# Swapping side chains on a nanobody against a tetratricopeptide repeat protein

Our target was a tetratricopeptide repeat protein from Nonomuraea wenchangensis.

Target sequence: MRAYREALRRCPDDRAALSLLGLQLIETGRAAEAVSLLVKVAGGRSRDADLLLVLGTAQLATEPERGRRTLARFLAVAPAGHPAVPRIRDLLLHPVPRYRLNVGT

Starting nanobody, numbered sequentially along the chain: QVQLQESGGGLVQPGGSLRLSCAASGSVSDILAMGWYRQPPGKQREWVATISPTGATVYADSVKGRFAISRDNAKNTVYLQMNDLKPEDTAVYYCNAFLILGKSWGQGTQVTVSS

Computed backbone of the complex, before any changes:
Amino acid sequence: MRAYREALRRCPDDRAALSLLGLQLIETGRAAEAVSLLVKVAGGRSRDADLLLVLGTAQLATEPERGRRTLARFLAVAPAGHPAVPRIRDLLLHPVPRYRLNVGT
Amino acid sequence: QVQLQESGGGLVQPGGSLRLSCAASGSVSDILAMGWYRQPPGKQREWVATISPTGATVYADSVKGRFAISRDNAKNTVYLQMNDLKPEDTAVYYCNAFLILGKSWGQGTQVTVSS
């Protein structure tokens, strides 16, 4: 986590570093912090598939309906062959209660 | 479940090059990002580089400009091209994958840079 924060100090808009810090926060049970970090750059117009994927995953743990909408946006912009598409499509076809999607465990 | 298998380590002289590979298998749709870490002798594991599924990359300062991470989505394989190797790059290199639930790690491959 420290190395990702250092990368962001140099380039605050480094979207790869933002995504990776967001993933680390999710994995350690800090999904709300990941949402706060990512929502600033993955707003309603973002077409960055990787940012949308990480933001939507974090939102599933905190605001499930918003997370599903964000992941639907991910599917709309994901490039052909993106490896997460089958999994996300499956998640959106089946309702998943927030407590069952226990990210990081 | 995701399994990761590293390859490409070895002994090389300073200034030399190596290319590491990491092949992912199993539930590869769960992968959110892949990358490389390393553990130098007697030190803690440290982050090296990460690549997103769309090819976005980020590097640790110590390797920027010398190492290049890349991916082949059709093969679910990530590569680390290591150029201008230095003795301080000596470490066990681990592939990792961030998953929707948790992380997965490879077994590691030894890289030794010595005269």

Nothing was measured in a lab: every structure and every effect you'll hear about was a computer prediction.

## Val58 to Ile and Gly102 to His

The first mutant changed two binder residues. Val58, in CDR2, lay against the target's Ala16, Ala17 and Leu20, while Gly102, in CDR3, grazed its Glu27. This mutant was predicted to bind less strongly than the starting design. It had no reliable modelled position on the target, so I couldn't say which swap was responsible.

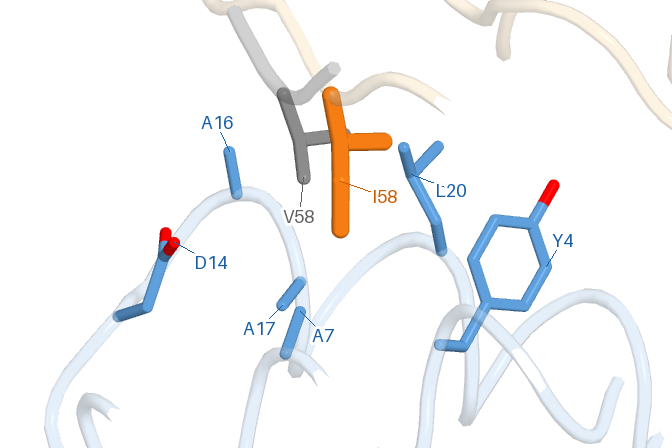
Val58 to Ile near the target's Ala16, Ala17 and Leu20, with the old side chain gray, the new one orange and target residues blue. Here and below, any dashes link polar atoms that lie close in one sampled model; the text goes by what most predictions agree on, which may be fewer bonds.

## Ser52 to Lys and Ala56 to Ser

Both swaps were in CDR2, where Ser52 hydrogen-bonded to the target's Asp50 and Ala56 brushed its Ala16. My read of the prediction was probably a large loss in affinity. Lysine near an aspartate sounded attractive, but no trustworthy complex emerged to show what either swap did.

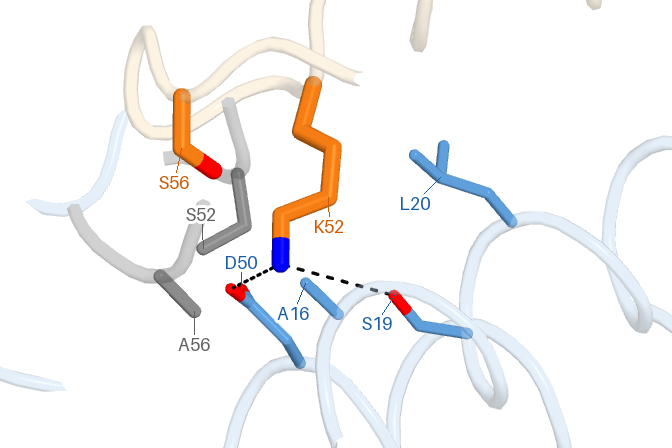
Ser52 to Lys and Ala56 to Ser, with the target's Ala16, Ser19, Leu20 and Asp50.

## Val28 to Thr

The binder's Val28, in CDR1, had no consistent contact with the target. With threonine there, the modelled interaction lost strength against the best design so far, still the original. Thr28 only skimmed the target's Pro83, which did little to explain the loss.

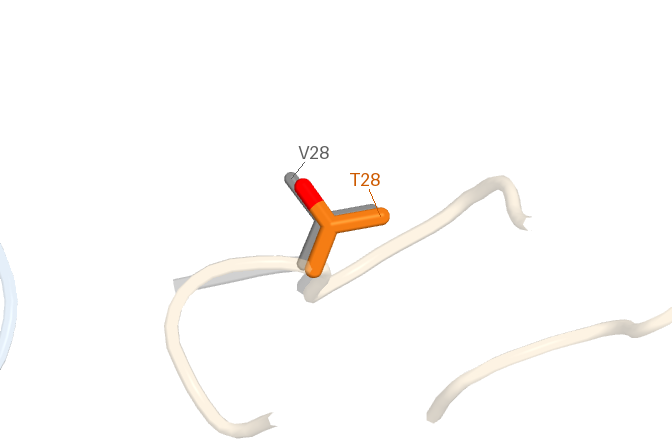
Val28 to Thr, with no target residue close enough to draw.

## Leu101 to Phe

In CDR3, the binder's Leu101 made glancing contact with the target's Asn102 and Val103. There was reason to expect that phenylalanine made binding stronger, and this mutant became the best design so far. The ring settled against the target's own Leu101, though one new contact was thin evidence for a cause.

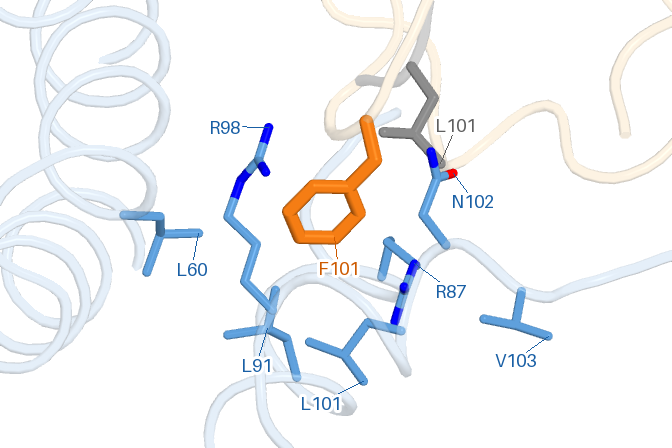
Leu101 to Phe, with target residues including Arg87, Leu91, Leu101 and Val103.

## Thr50 to His and Ala56 to Arg

Back in CDR2, Thr50 rested on the target's Leu20, and Ala56 on its Ala16. In this mutant, the computed bond with the target was stronger than in the best design so far, so both swaps were carried forward.

His50 stayed on Leu20, while Arg56 lay along the target's Arg15 and Ala16 and formed a salt bridge with its Asp48. Meanwhile, Ser52 stopped packing against the target's Asp50, and Thr54 lost a backbone hydrogen bond to it. The new charge pair plausibly helped, but this mutant couldn't divide the credit.

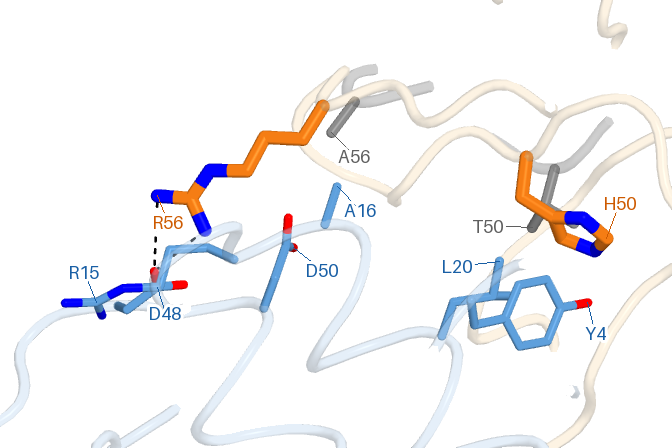
Ala56 to Arg and Thr50 to His, with the target's Arg15, Ala16, Leu20 and Asp48.

## Phe101 to Asp

In the updated complex, the binder's Phe101 only lightly touched the target's Arg87, Arg100, Leu101 and Asn102. Here's what aspartate did: it left predicted affinity about unchanged, so phenylalanine stayed. Asp101 found no lasting partner, although the binder's Ile100 picked up contact with Arg87. Apparently the ring's packing wasn't essential, which left its earlier gain unexplained.

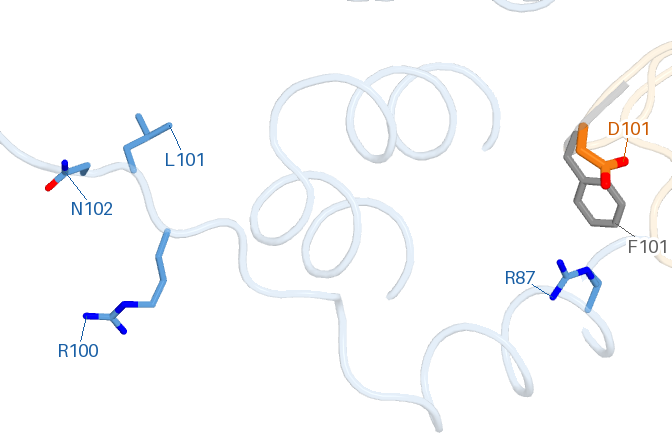
Phe101 to Asp, with the target's Arg87, Arg100, Leu101 and Asn102.

## Lys103 to Tyr

Lys103, in CDR3, lay against the target's Glu27 and made a salt bridge with it. The tyrosine mutant was predicted to bind less strongly than the best design so far. Tyr103 still touched Glu27, but a neutral ring couldn't supply the opposite charge. That probably outweighed the contacts that the binder's Pro53 and Thr54 gained with the target's Asp50.

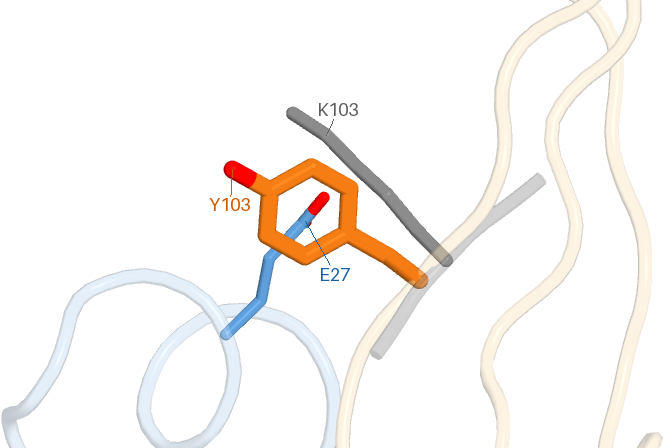
Lys103 to Tyr beside the target's Glu27.

## Arg56 to Tyr and Val58 to Phe

The binder's Arg56 paired with the target's Asp48 and leaned on Arg15 and Ala16, while Val58 sat on the target's Ala16 and Leu20. My read here was probably a steep fall in predicted affinity. Tyr56 lost the salt bridge and only brushed the surface, whereas Phe58 added the target's Tyr4, Ala7 and Ala17. The missing charge, crowding by the larger ring, or both could have been responsible.

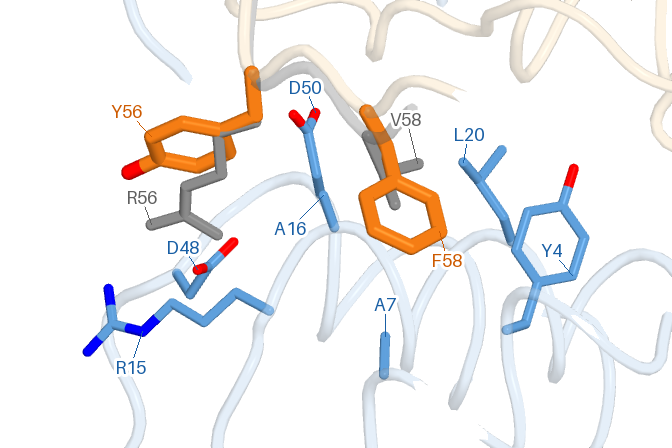
Val58 to Phe and Arg56 to Tyr, with the target's Tyr4, Ala16, Leu20 and Asp48.

## Phe98 to Trp

Phe98, in CDR3, covered the target's Leu20, Leu23, Gln24 and Glu27. With tryptophan, the modelled interaction lost strength against the best design so far. Trp98 kept the first three contacts and hydrogen-bonded to Glu27. So a new hydrogen bond wasn't enough, perhaps because the bigger ring fitted this helix less comfortably.

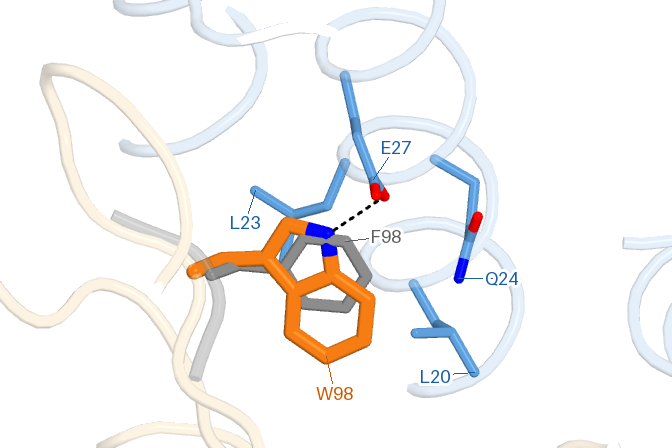
Phe98 to Trp, with the target's Leu20, Leu23, Gln24 and Glu27.

## His50 to Met and Phe101 to Tyr

The binder's His50 sat on the target's Leu20, and Phe101 had its loose contacts around the target's Arg87 and Arg100. There was reason to expect that these swaps together made binding weaker. Met50 still met Leu20, and Tyr101 lay against the target's Tyr99. Neither contact showed where the cost arose.

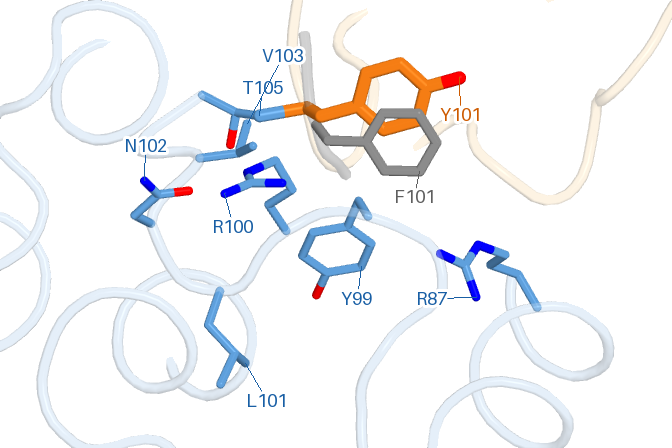
Phe101 to Tyr, with target residues including Arg87, Tyr99, Arg100 and Leu101.

## Leu32 to Phe

Leu32, in CDR1, nestled among the target's Leu23, Leu53 and Thr57. In the phenylalanine mutant, the computed bond was much weaker than in the best design so far. Yet Phe32 kept all three partners and added the target's Ala84, and the binder's Ile100 reached the target's Arg87. I inferred that this hydrophobic site suited leucine's size and shape, and that touching more didn't mean fitting better.

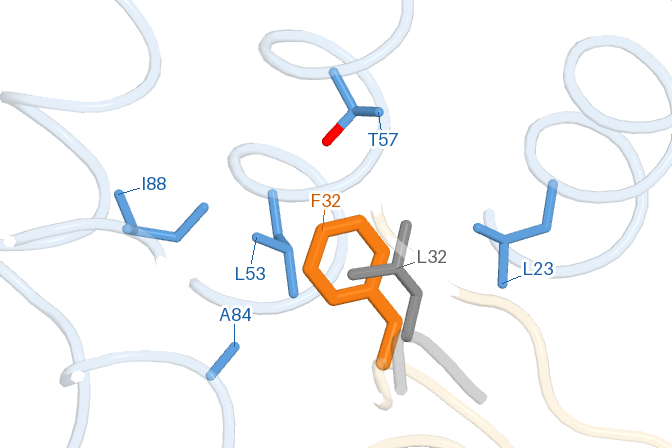
Leu32 to Phe, with the target's Leu23, Leu53, Thr57 and Ala84.

## Gly102 to Ser

By now the binder's Gly102 had no regular partner on the target. Here's what serine did: it lowered predicted affinity. Ser102 had no partner either, so contacts offered no explanation. Glycine permits backbone angles that other residues resist, and CDR3 may have needed that freedom.

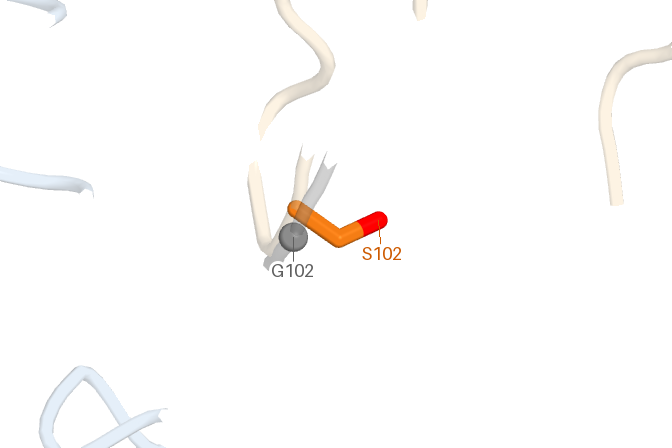
Gly102 to Ser, with no target residue near enough to show.

## Thr54 to His

Thr54, in CDR2, hydrogen-bonded to the target's Asp50 and fitted against both Asp50 and Pro79. The histidine mutant was predicted to bind far less strongly than the best design so far. His54 kept Pro79 but lost Asp50 altogether. Threonine's short hydroxyl-bearing side chain probably met that carboxylate in a way the ring couldn't.

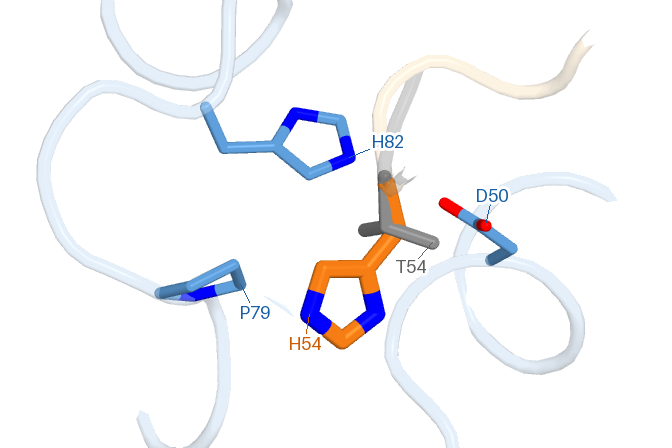
Thr54 to His, with the target's Asp50, Pro79 and His82.

## Gly102 to Leu

This swap returned to the CDR3 glycine, which sat clear of the target. My read of the prediction was probably a large drop in affinity. Leu102 gained no stable contact, and the binder's Leu32 came off the target's Thr57. Taken with serine, that suggested a side chain here disturbed the loop, and a bulky one more so.

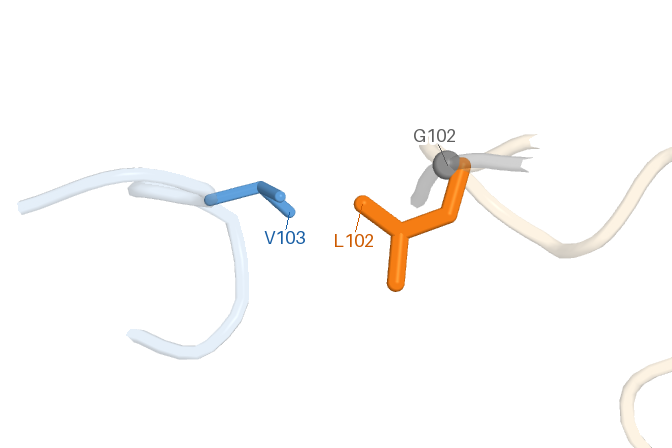
Gly102 to Leu near the target's Val103.

## His50 to Thr

This mutant restored the binder's original threonine in place of His50, which rested on the target's Leu20, while keeping Arg56. The modelled interaction lost strength against the best design so far. Thr50 touched Leu20 too, so histidine's advantage may have lain in how its flat ring covered that leucine. This showed that His50 contributed in its own right, though it left Arg56's share unknown.

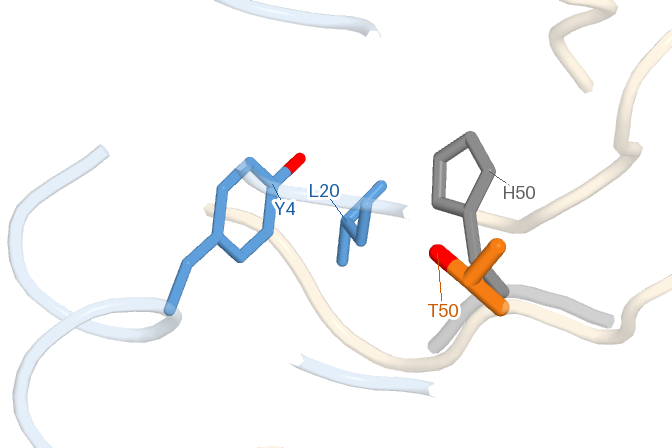
His50 to Thr, with the target's Tyr4 and Leu20.

## Ser52 to Phe

The binder's Ser52 had just its hydrogen bond to the target's Asp50. There was reason to expect that phenylalanine made binding stronger, and this mutant became the best design so far. Phe52 gave up the hydrogen bond but spread across the target's Ala16, Ser19, Leu20, Leu23 and Asp50. Covering that partly hydrophobic surface was apparently worth more than the polar contact.

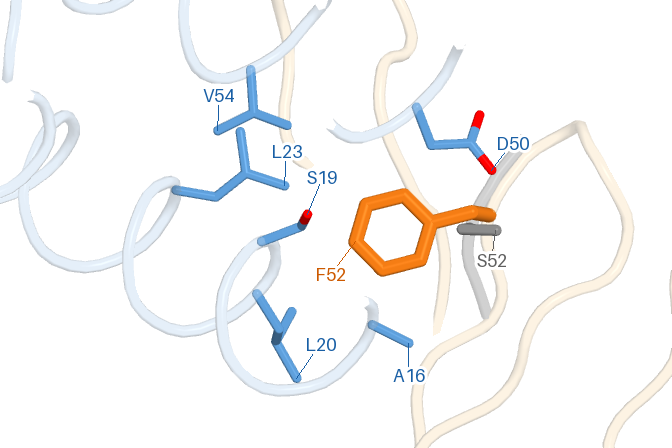
Ser52 to Phe, with the target's Ala16, Ser19, Leu20, Leu23 and Asp50.

## Leu32 to Arg

The binder's Leu32 was still seated among the target's Leu23, Leu53 and Thr57. In the arginine mutant, the computed bond was weaker than in the best design so far. Arg32 held both leucines but lost Thr57 and made no salt bridge. A long, charged side chain was presumably a poor match for this greasy site.

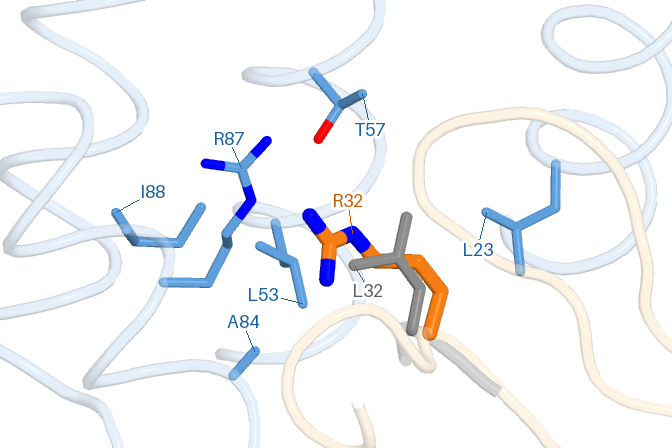
Leu32 to Arg, with the target's Leu23, Leu53, Thr57 and Arg87.

## Phe52 to Leu and Leu99 to Val

The binder's Phe52 spanned the target's surface from Ala16 to Leu23 and across to Asp50, while Leu99, in CDR3, had no persistent contact. Here's what these swaps did: they lowered predicted affinity.

Leu52 no longer reached Leu23, and Val99 found no partner. Elsewhere, the binder's Leu32 lost the target's Thr57, while Arg56 and Ile100 gained the target's Asp50 and Arg87, respectively. Leucine's shorter reach was a plausible cause, but I couldn't exclude the valine.

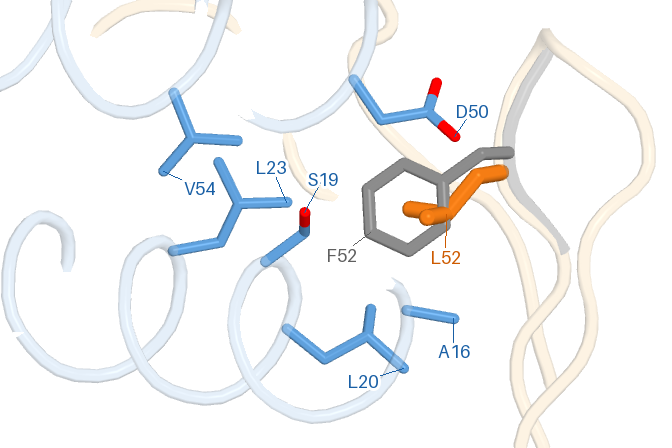
Phe52 to Leu, with the target's Ala16, Ser19, Leu20, Leu23 and Asp50.

## Phe52 to Ser and Phe98 to Arg

These two binder rings shared the target's Leu20 and Leu23, with Phe98 also covering its Gln24 and Glu27. The mutant was predicted to bind less strongly than the best design so far.

Ser52 recovered its hydrogen bond to the target's Asp50, as did the Thr54 backbone. Arg98 touched Leu23, hydrogen-bonded to the target's Tyr4 and Gln24, and formed a salt bridge with Glu27. These polar gains apparently didn't repay the lost packing, though serine had already proved less favorable at 52, so arginine's own effect remained unclear.

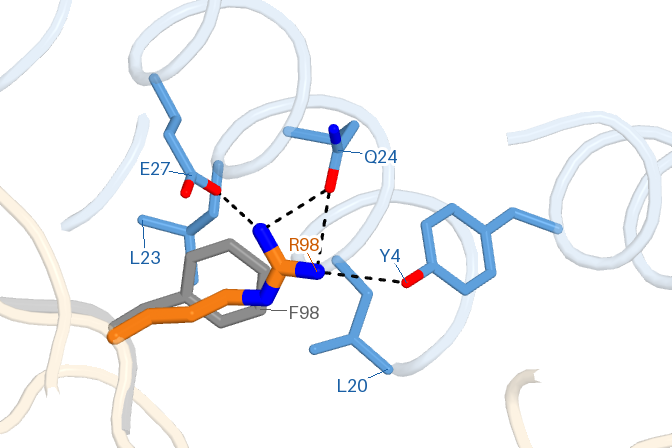
Phe98 to Arg, with the target's Tyr4, Leu23, Gln24 and Glu27.

## The final design and what this target favored

The best design overall carried Thr50 to His, Ser52 to Phe, Ala56 to Arg and Leu101 to Phe. It was predicted to bind far better than the starting nanobody, with a confidently modelled interface.

Final sequence: QVQLQESGGGLVQPGGSLRLSCAASGSVSDILAMGWYRQPPGKQREWVAHIFPTGRTVYADSVKGRFAISRDNAKNTVYLQMNDLKPEDTAVYYCNAFLIFGKSWGQGTQVTVSS

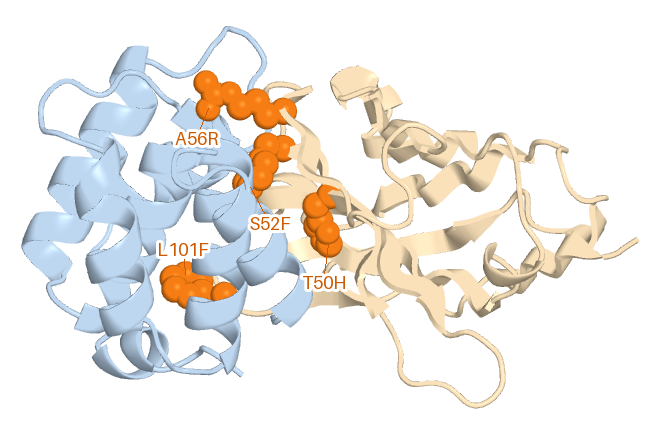
The whole final complex, with the target pale blue, the binder pale orange and the side chains that differ from the start as orange spheres.

So what should you take away? The predictions favored covering the target's Leu20 and Leu23 with well-fitted side chains: histidine at binder position 50, phenylalanine at 52 and 98, and leucine at 32. Val58 and the framework's Trp47 also rested on Leu20, although neither was tested alone.

Around that patch, they favored a short hydrogen-bonding residue at 54 for the target's Asp50 and a positive charge at 103 for its Glu27. Arg56 paired with the target's Asp48, but its benefit was never isolated. The binder's Asp30 and Asp61 formed untested salt bridges with the target's Arg87 and Arg10. Position 101 was more forgiving, accepting phenylalanine or aspartate about equally.

Finally, the predictions favored keeping Val28 and Gly102, despite their lack of steady contacts, and avoiding extra bulk at 32, 54 and 98 or a positive charge at 32. The one swap where added bulk paid off on its own in the central patch was at 52, where a small serine had left hydrophobic surface for a ring to cover.